# Substitutions in a minibinder against a nuclear transport factor 2 family protein

Target, a nuclear transport factor 2 family protein from Microbacteriaceae: MSNVDIVRAHYDASARGDLPGMVADFAPDIVWTECAGFPTAGTYIGPDAVIDGVFGPTAAEWDGFGVAIDQLVVDGDTVVGVGRYTATHRGTGKALDARTVHVWTVRDGRIAAFEQVADSRIAALAATP

Starting minibinder, 88 residues: SLRNLILAYARGGLETPEDRREFLRELDERLERGDYDDSEEERELRREIREFLRRREEGGVTPEEEDEFLDELIEFIYERDRERRRRQ

This is the structural model for those sequences.
Amino acid sequence: MSNVDIVRAHYDASARGDLPGMVADFAPDIVWTECAGFPTAGTYIGPDAVIDGVFGPTAAEWDGFGVAIDQLVVDGDTVVGVGRYTATHRGTGKALDARTVHVWTVRDGRIAAFEQVADSRIAALAATP
Amino acid sequence: SLRNLILAYARGGLETPEDRREFLRELDERLERGDYDDSEEERELRREIREFLRRREEGGVTPEEEDEFLDELIEFIYERDRERRRRQ
């Protein structure tokens, strides 16, 4: 599989809620970074840390959390996804609709790193009563 | 933690019998390796999951009972989350 195909497979699995598929191509030492200002902000090492620090907490906070990627750009080991987050905040009932950019690093057929850039002010406003 | 694994799967990873088998296998693996903390919530989750897996291994669980158990786990977590939000 090409680097973009590996990233696309992750997004396809995410769209159908397939957790094993979402982490299938993660390197065992993947470095996953959530941007400052997001509820999940931080850096997580390894698939279990990403599940525990990102995927689980995101499901807890947001109803129907979805990622829609409208553009993928590839340069060597780097794949950049440009898209949007959509969700409803479970505590406030307010909608999230925020632009996001994902920077993936793929090495040796495995996802080695991920960095999220997102409009964290939009997320913070949705989480505030 | 057990809570975060359960929530990650709840998004749509429990729709088929195969999905549910994979989820139960992952729960069992986390219990075996001690991948949980000592919070009251995690202790309750551990007790319930261990009892259910024991009954299932003995053949005493129907598919309907599996579905009910998974729903109860998810509801337990969300109810605790609602309680925490009310206290803030």

The target site comprised a nonpolar patch (L19, P20, I51, F55), an adjoining helical surface (G56, P57, A59, A60) and an acidic pair (D48, D52), together with S14 to G17 and the loop residues F65, R90 and G91. All structures and binding outcomes were computed, and none was measured experimentally. Each trial introduced substitutions into the parent, the best binder design up to that point.

## Trial 1: D81E

Binder D81, in helix 4, grazed target A60. D81E was predicted to make the binder looser than the parent. The longer glutamate rested against A60, and binder R85 gained a hydrogen bond to the A60 backbone. These added contacts did not explain the decline, and the substitution was dropped.

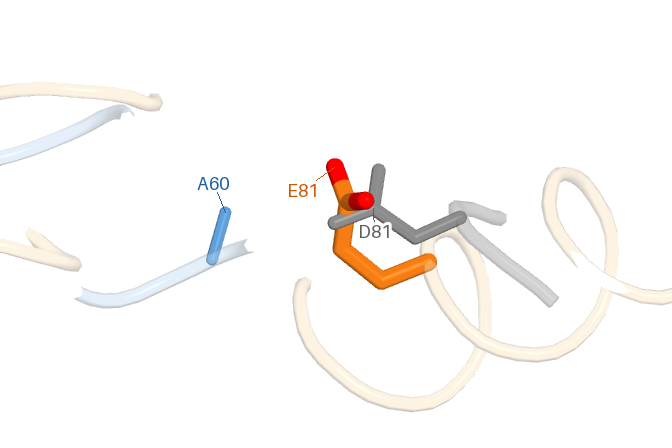
D81E near target A60, with the old side chain in gray, the new one in orange and target residues in blue. Here and below, any dashes link polar atoms that lie close in one sampled model; only those that persist from model to model count as bonds in the text.

## Trial 2: G13L

Binder G13, in the loop after helix 1, shared a backbone hydrogen bond with target G17. Next to the parent, the G13L variant bound worse in the prediction and was set aside. Leucine lost the bond and only brushed G17, possibly because it could not adopt a backbone shape open to glycine.

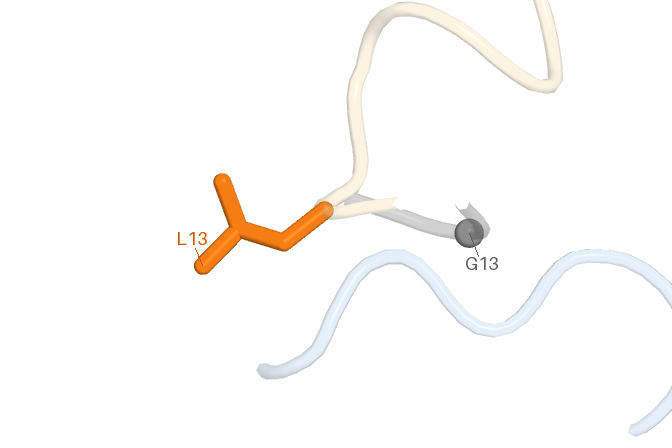
G13L, with the old binder laid onto the new pose and no target residue close enough to draw.

## Trial 3: L5F+L7K

In binder helix 1, L5 lightly touched target L19, I51 and D52, while L7 lay against G56 and A60. With L5F+L7K, recognition of the target was expected to deteriorate sharply, and the parent stayed. No reliable binding pose emerged. Lysine may have put a charge on a nonpolar surface, or phenylalanine may have crowded the helix; the effects were not separated.

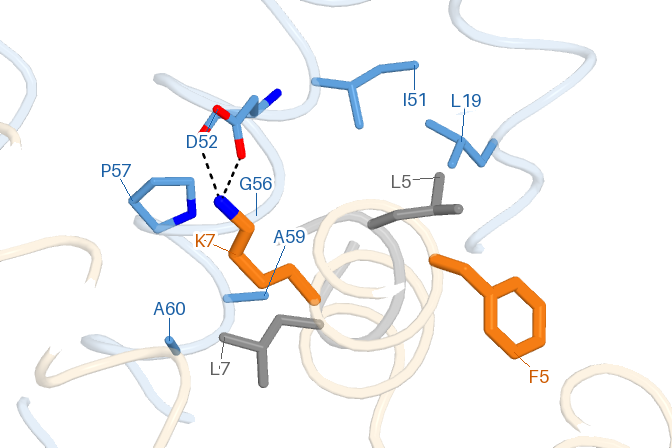
L5F+L7K with target L19, I51, D52, G56, P57, A59 and A60.

## Trial 4: N4T+R11Y

Binder N4, in helix 1, hydrogen-bonded to the backbone of target D52 and sat against D52, G56 and P57. Binder loop residue R11 bonded to the backbone of target F65. The N4T+R11Y variant was modelled as a much weaker binder than the parent and was discarded. It could not be placed with confidence. Either the short, branched threonine or the rigid tyrosine might have failed to reproduce the original hydrogen bond.

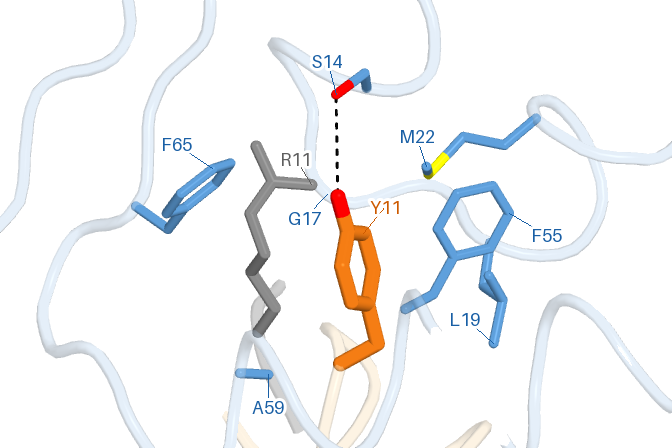
R11Y with target S14, G17, L19, M22, F55, A59 and F65.

## Trial 5: D81M+R85Y

In binder helix 4, D81 skimmed target A60 and R85 leaned on target G91. For D81M+R85Y, computed binding was greatly weakened relative to the parent, which was retained. The pose was uncertain, leaving no contacts to interpret. Exchanging two charges for greasier side chains may have disturbed this end of the helix.

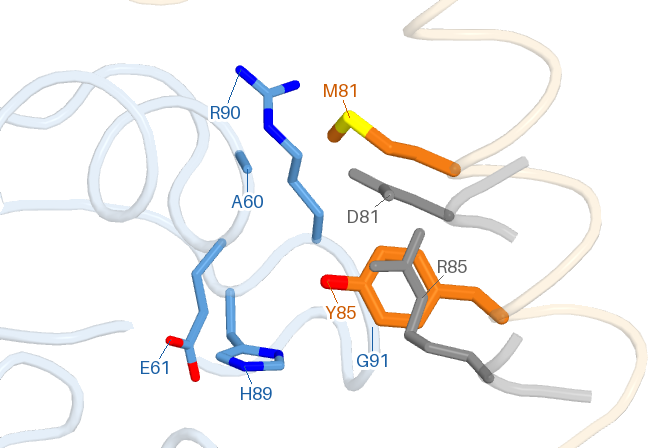
D81M+R85Y with target A60, E61, H89, R90 and G91.

## Trial 6: E26S

Binder E26, in helix 2, held a negative charge near target D48. For the E26S variant, the interface was predicted to bind far better, and it became the parent. Serine made no steady target contact. The gain probably came from removing repulsion at D48, which also formed salt bridges with binder R30 and R33.

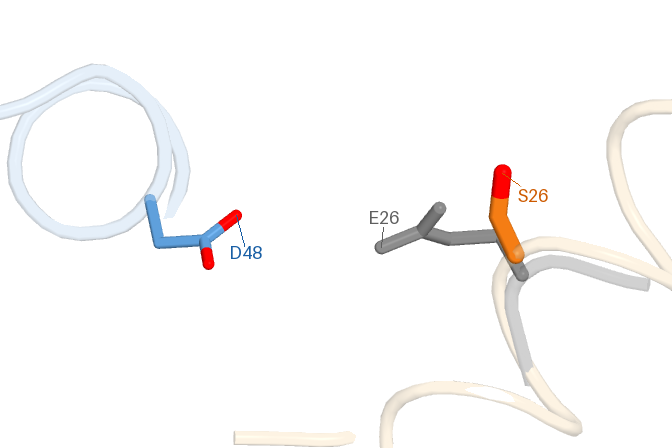
E26S beside target D48.

## Trial 7: D37G

Binder D37 lay in a loop with no lasting target contact. D37G likely made the binder looser than the E26S parent, according to the model, and was not kept. Glycine made no steady contact either, but binder R11 lost the packing it now had on target A59, and binder G13 lost its bond to target G17. Added flexibility may have shifted the binder indirectly.

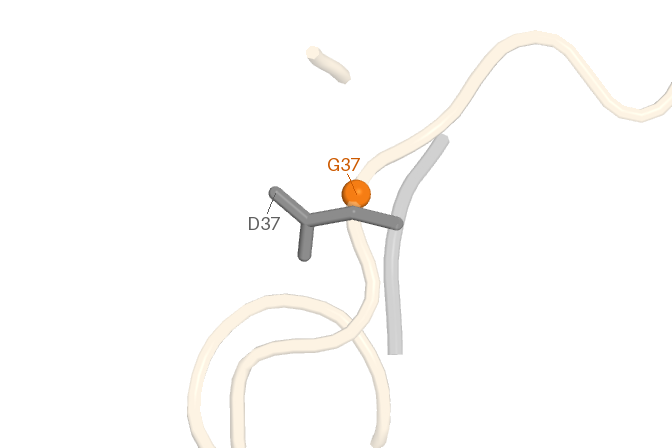
D37G, with no target residue near enough to be shown.

## Trial 8: G12Y+R30Y

Binder loop residue G12 brushed target R16 and G17, and R30 in helix 2 formed salt bridges with target D48 and D52. Compared with the parent, G12Y+R30Y was computed to bind far worse and was rejected. No dependable pose was found. Loss of the salt bridges and crowding at position 12 were both plausible causes.

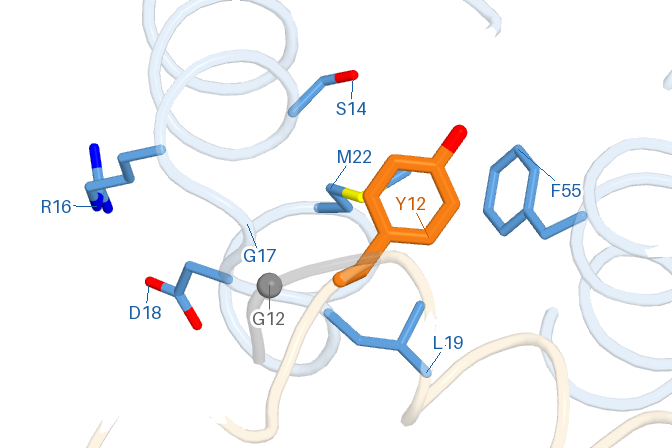
G12Y with target S14, R16, G17, D18, L19, M22 and F55.

## Trial 9: R80A

Binder R80, in helix 4, had no persistent contact with the target. With R80A, recognition was expected to deteriorate, so the parent stood. Alanine likewise made none, and the contacts offered no explanation. Reduced positive charge opposite an acidic target was one possibility.

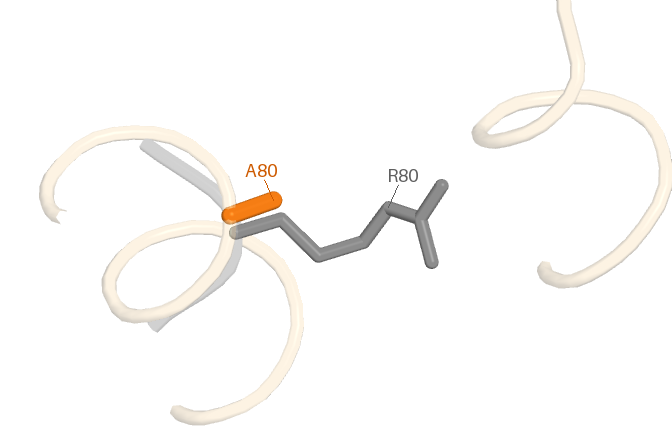
R80A, with no target residue within drawing distance.

## Trial 10: Y9F+R33E

Binder Y9, in helix 1, covered target L19 and P20, and R33 in helix 2 formed a salt bridge with target D48. Built from the parent, Y9F+R33E was by far the weaker predicted binder and was dropped. Phenylalanine preserved the packing, whereas E33 set a like charge beside D48. Binder R11 traded target A59 for a hydrogen bond to S14, binder G13 lost its bond, and binder D35 no longer lay near D48. Charge reversal was the likelier cause, although it was not tested alone.

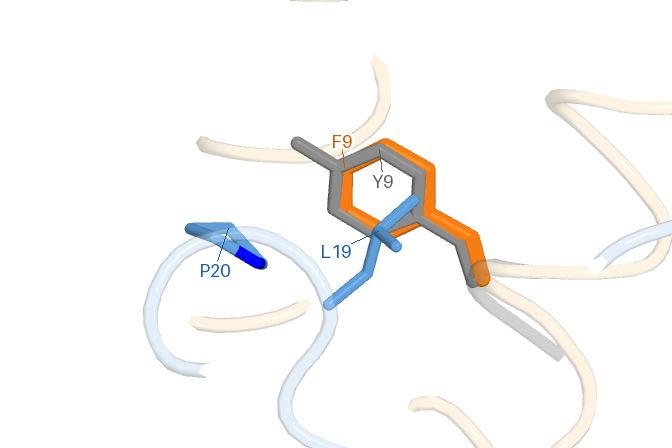
Y9F with target L19 and P20.

## Trial 11: R11A+Y78R

Binder R11 rested on target A59, while Y78 in helix 4 both packed against and hydrogen-bonded to target R90. For R11A+Y78R, the prediction was weakened binding, and the parent was kept. A11 scarcely reached A59, R78 brought a positive charge close to R90, and binder G13 lost its bond to target G17. Repulsion and lost packing could each have contributed.

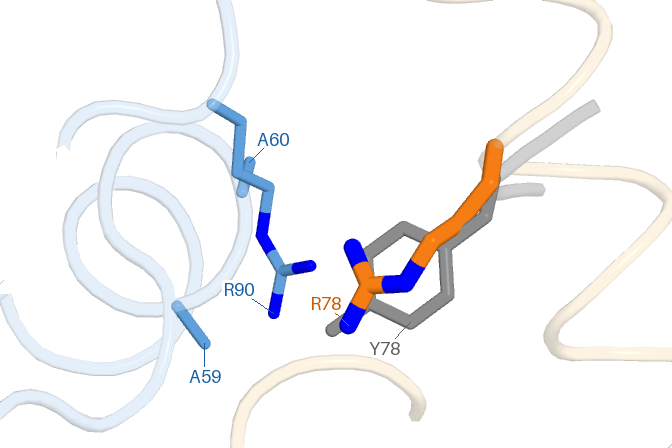
Y78R with target A59, A60 and R90.

## Trial 12: E22K+D81P

Binder E22 (helix 2) and D81 (helix 4) made glancing contacts with target P20 and A60, respectively. The modelled E22K+D81P interface bound far worse than the parent's and was not pursued. K22 settled against P20, but P81 had no steady contact, and target R90 lost both its hydrogen bond with binder Y78 and its packing with binder R85. Proline, which lacks a backbone amide hydrogen, may have distorted helix 4, though a role for K22 was not excluded.

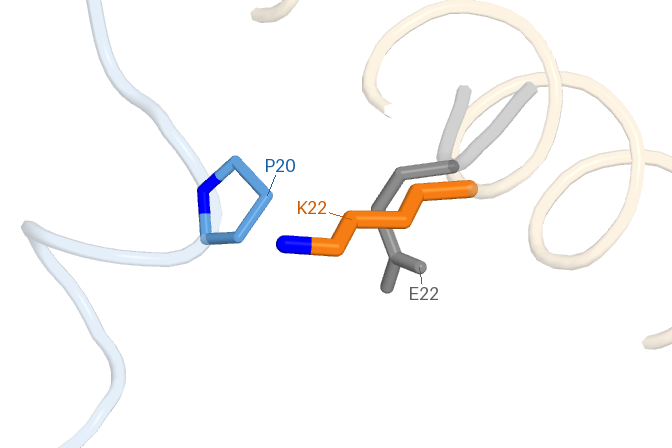
E22K beside target P20.

## Trial 13: R3T

Binder R3, in helix 1, only just reached target A60. R3T was predicted to make the binder much looser than the parent and was discarded. Threonine made no steady contact, and binder Y78 lost its hydrogen bond to target R90. The small original contact hardly explained so large an effect; lost positive charge or threonine's poorer fit in helices may have mattered.

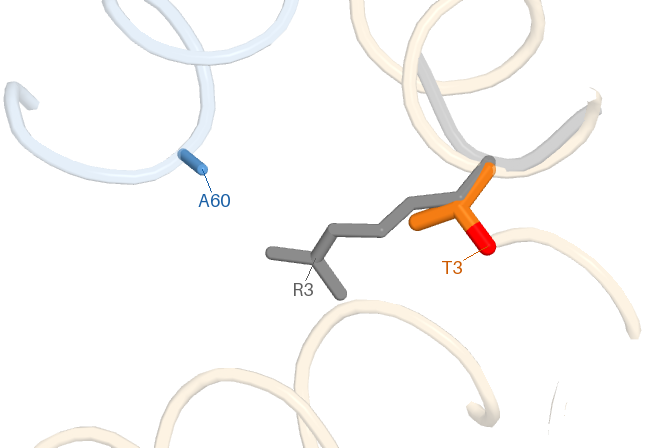
R3T near target A60.

## Trial 14: G12S+E68R

Binder G12 lightly touched target R16 and G17, and E68 in helix 4 had no steady target contact. Next to the parent, G12S+E68R was computed to bind better, and both substitutions were carried forward with E26S. S12 kept the light contacts, and R68 made no lasting ones. Binder Y78 gained a hydrogen bond to the target A59 backbone, while binder R11 left A59 and binder G13 lost its bond to G17. Serine may have reshaped the loop, and arginine may have improved long-range attraction to the acidic target.

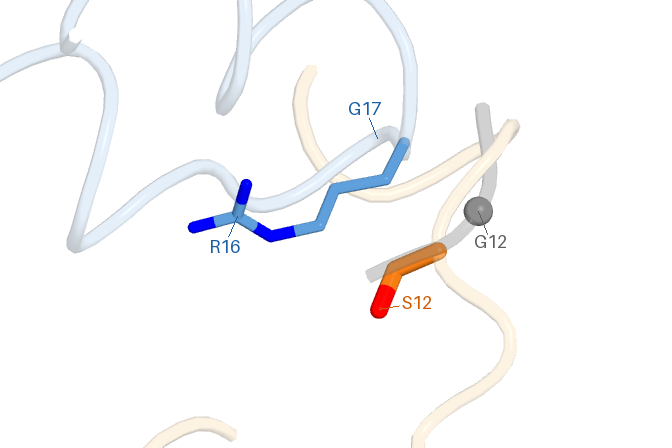
G12S with target R16 and G17.

## Trial 15: R11K+R85Y

In the new parent, binder R11 hydrogen-bonded to the backbones of target S14 and A15, and binder R85 lay against target R90. With R11K+R85Y, recognition was expected to deteriorate greatly, and the pair was rejected. K11 merely skimmed target S14, R16, G17 and F65, while Y85 packed against R90 and G91. Lysine kept the charge but apparently could not replace arginine's hydrogen bonding. R85Y had also been part of trial 5 and remained a possible cause.

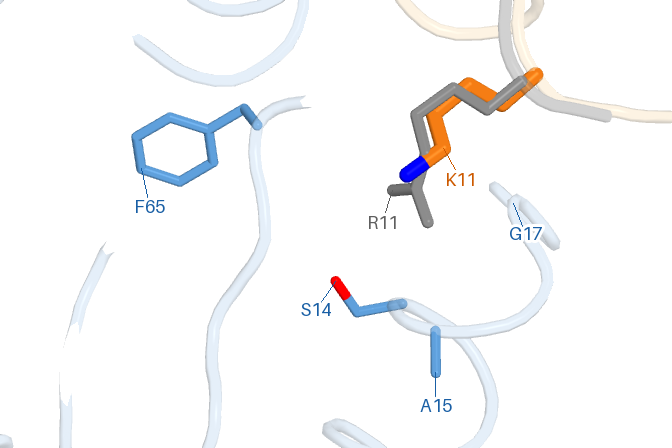
R11K with target S14, A15, G17 and F65.

## Trial 16: S12K

Binder S12 made marginal contact with target R16 and G17. The S12K variant was modelled as a much weaker binder than the parent and was dropped. Lysine pressed against R16 and G17, and binder R11 gained a hydrogen bond to target S14, but binder Y78 lost its bond to target A59. A long, positive side chain was probably ill suited to a position beside R16, despite the closer packing.

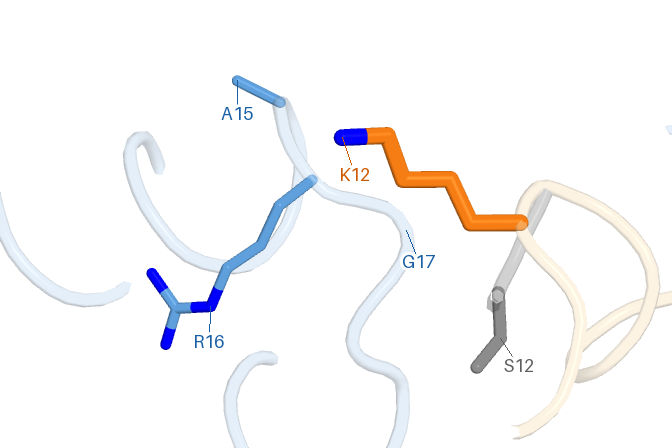
S12K with target A15, R16 and G17.

## Trial 17: S12G

Binder S12, at the fringe of target R16 and G17, was returned to glycine with R68 left in place. For S12G, computed binding was weakened relative to the parent, so serine stayed. Glycine touched the same residues lightly. Binder R11, G13 and R85 regained their contacts with target A59, G17 and G91, respectively, so the contacts did not explain the decline. The reversion isolated a predicted benefit of serine in this background, perhaps from a less flexible loop.

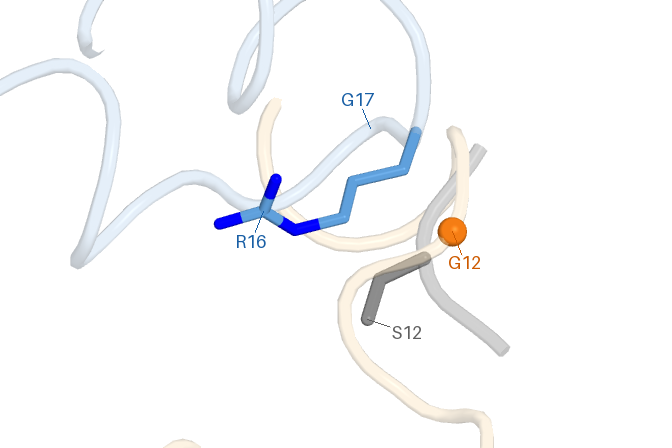
S12G with target R16 and G17.

## Trial 18: N4S+R33S

Binder N4 bonded to the target D52 backbone and nestled against D52, G56 and P57, while binder R33 paired with target D48. For N4S+R33S, the interface was predicted to bind far worse, and the parent was retained. The variant had no trustworthy pose. Serine was probably too short to replace asparagine and could not form arginine's salt bridge, but neither substitution was isolated.

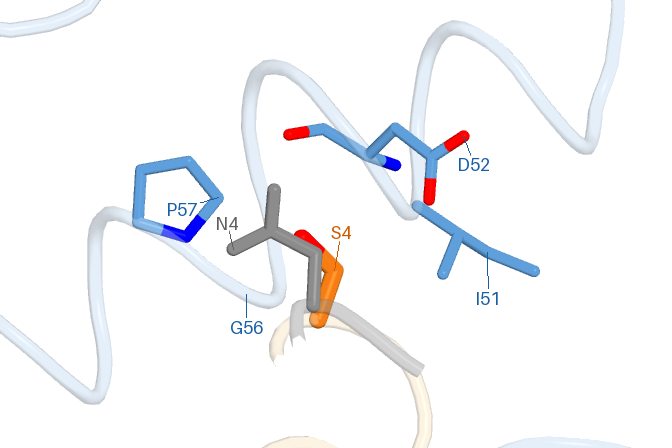
N4S, with the variant laid onto the earlier design's pose, beside target I51, D52, G56 and P57.

## Trial 19: R85D

Binder R85, near the end of helix 4, rested against target R90. R85D was expected to make the binder much looser than the parent and was not adopted. Aspartate made no steady target contact, although binder S12 gained a backbone hydrogen bond with target G17. Despite a charge complementary to R90, aspartate may have been too short to reach it, and it made the binder more negative.

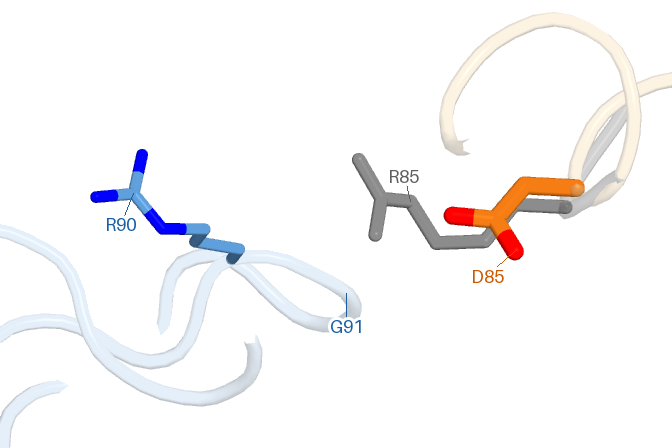
R85D with target R90 and G91.

## The final design and what the target favors

The best design carried G12S+E26S+E68R. It had a confidently modelled interface and was predicted to bind far better than the starting design.

Final sequence: SLRNLILAYARSGLETPEDRREFLRSLDERLERGDYDDSEEERELRREIREFLRRREEGGVTPEEEDRFLDELIEFIYERDRERRRRQ

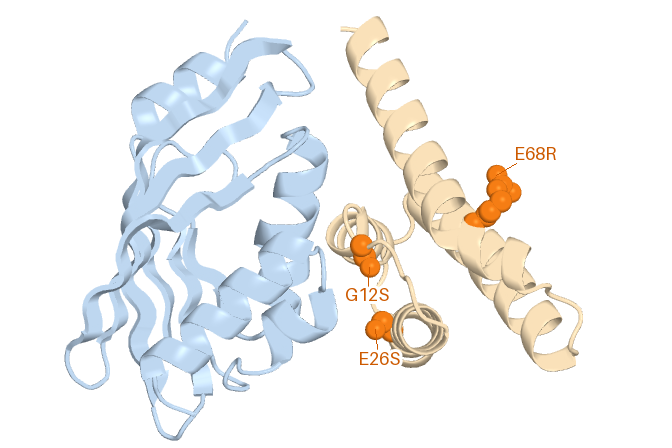
The final complex, with the target in pale blue, the binder in pale orange and side chains that differ from the start as orange spheres.

The predictions favored a binder whose helix 1 covered the nonpolar surface: leucine at 7 on target G56 and A60, alanine at 8 on L19 and F55, and an aromatic ring at 9 on L19 and P20. Binder N4 and R11 supplied hydrogen bonds to the target backbone. In helix 4, Y78 bonded to target A59 and R90, and the long R85 side chain packed against R90. Support for most of these positions came from contacts and paired substitutions, and A8 was never varied.

Opposite target D48 and D52, the predictions favored arginines at binder positions 30 and 33 and a neutral serine at 26, the largest single gain. In the binder loop, they preferred serine to glycine or lysine at 12, and glycine to leucine at 13.

They disfavored acidic side chains at 26 and probably 33, removal of binder R3, R80 or R85, and glycine at 37. Less certainly, they disfavored a positive charge at 78 and proline in helix 4. Extra contacts alone did not ensure better predicted binding, and residues with little or no target contact still influenced it.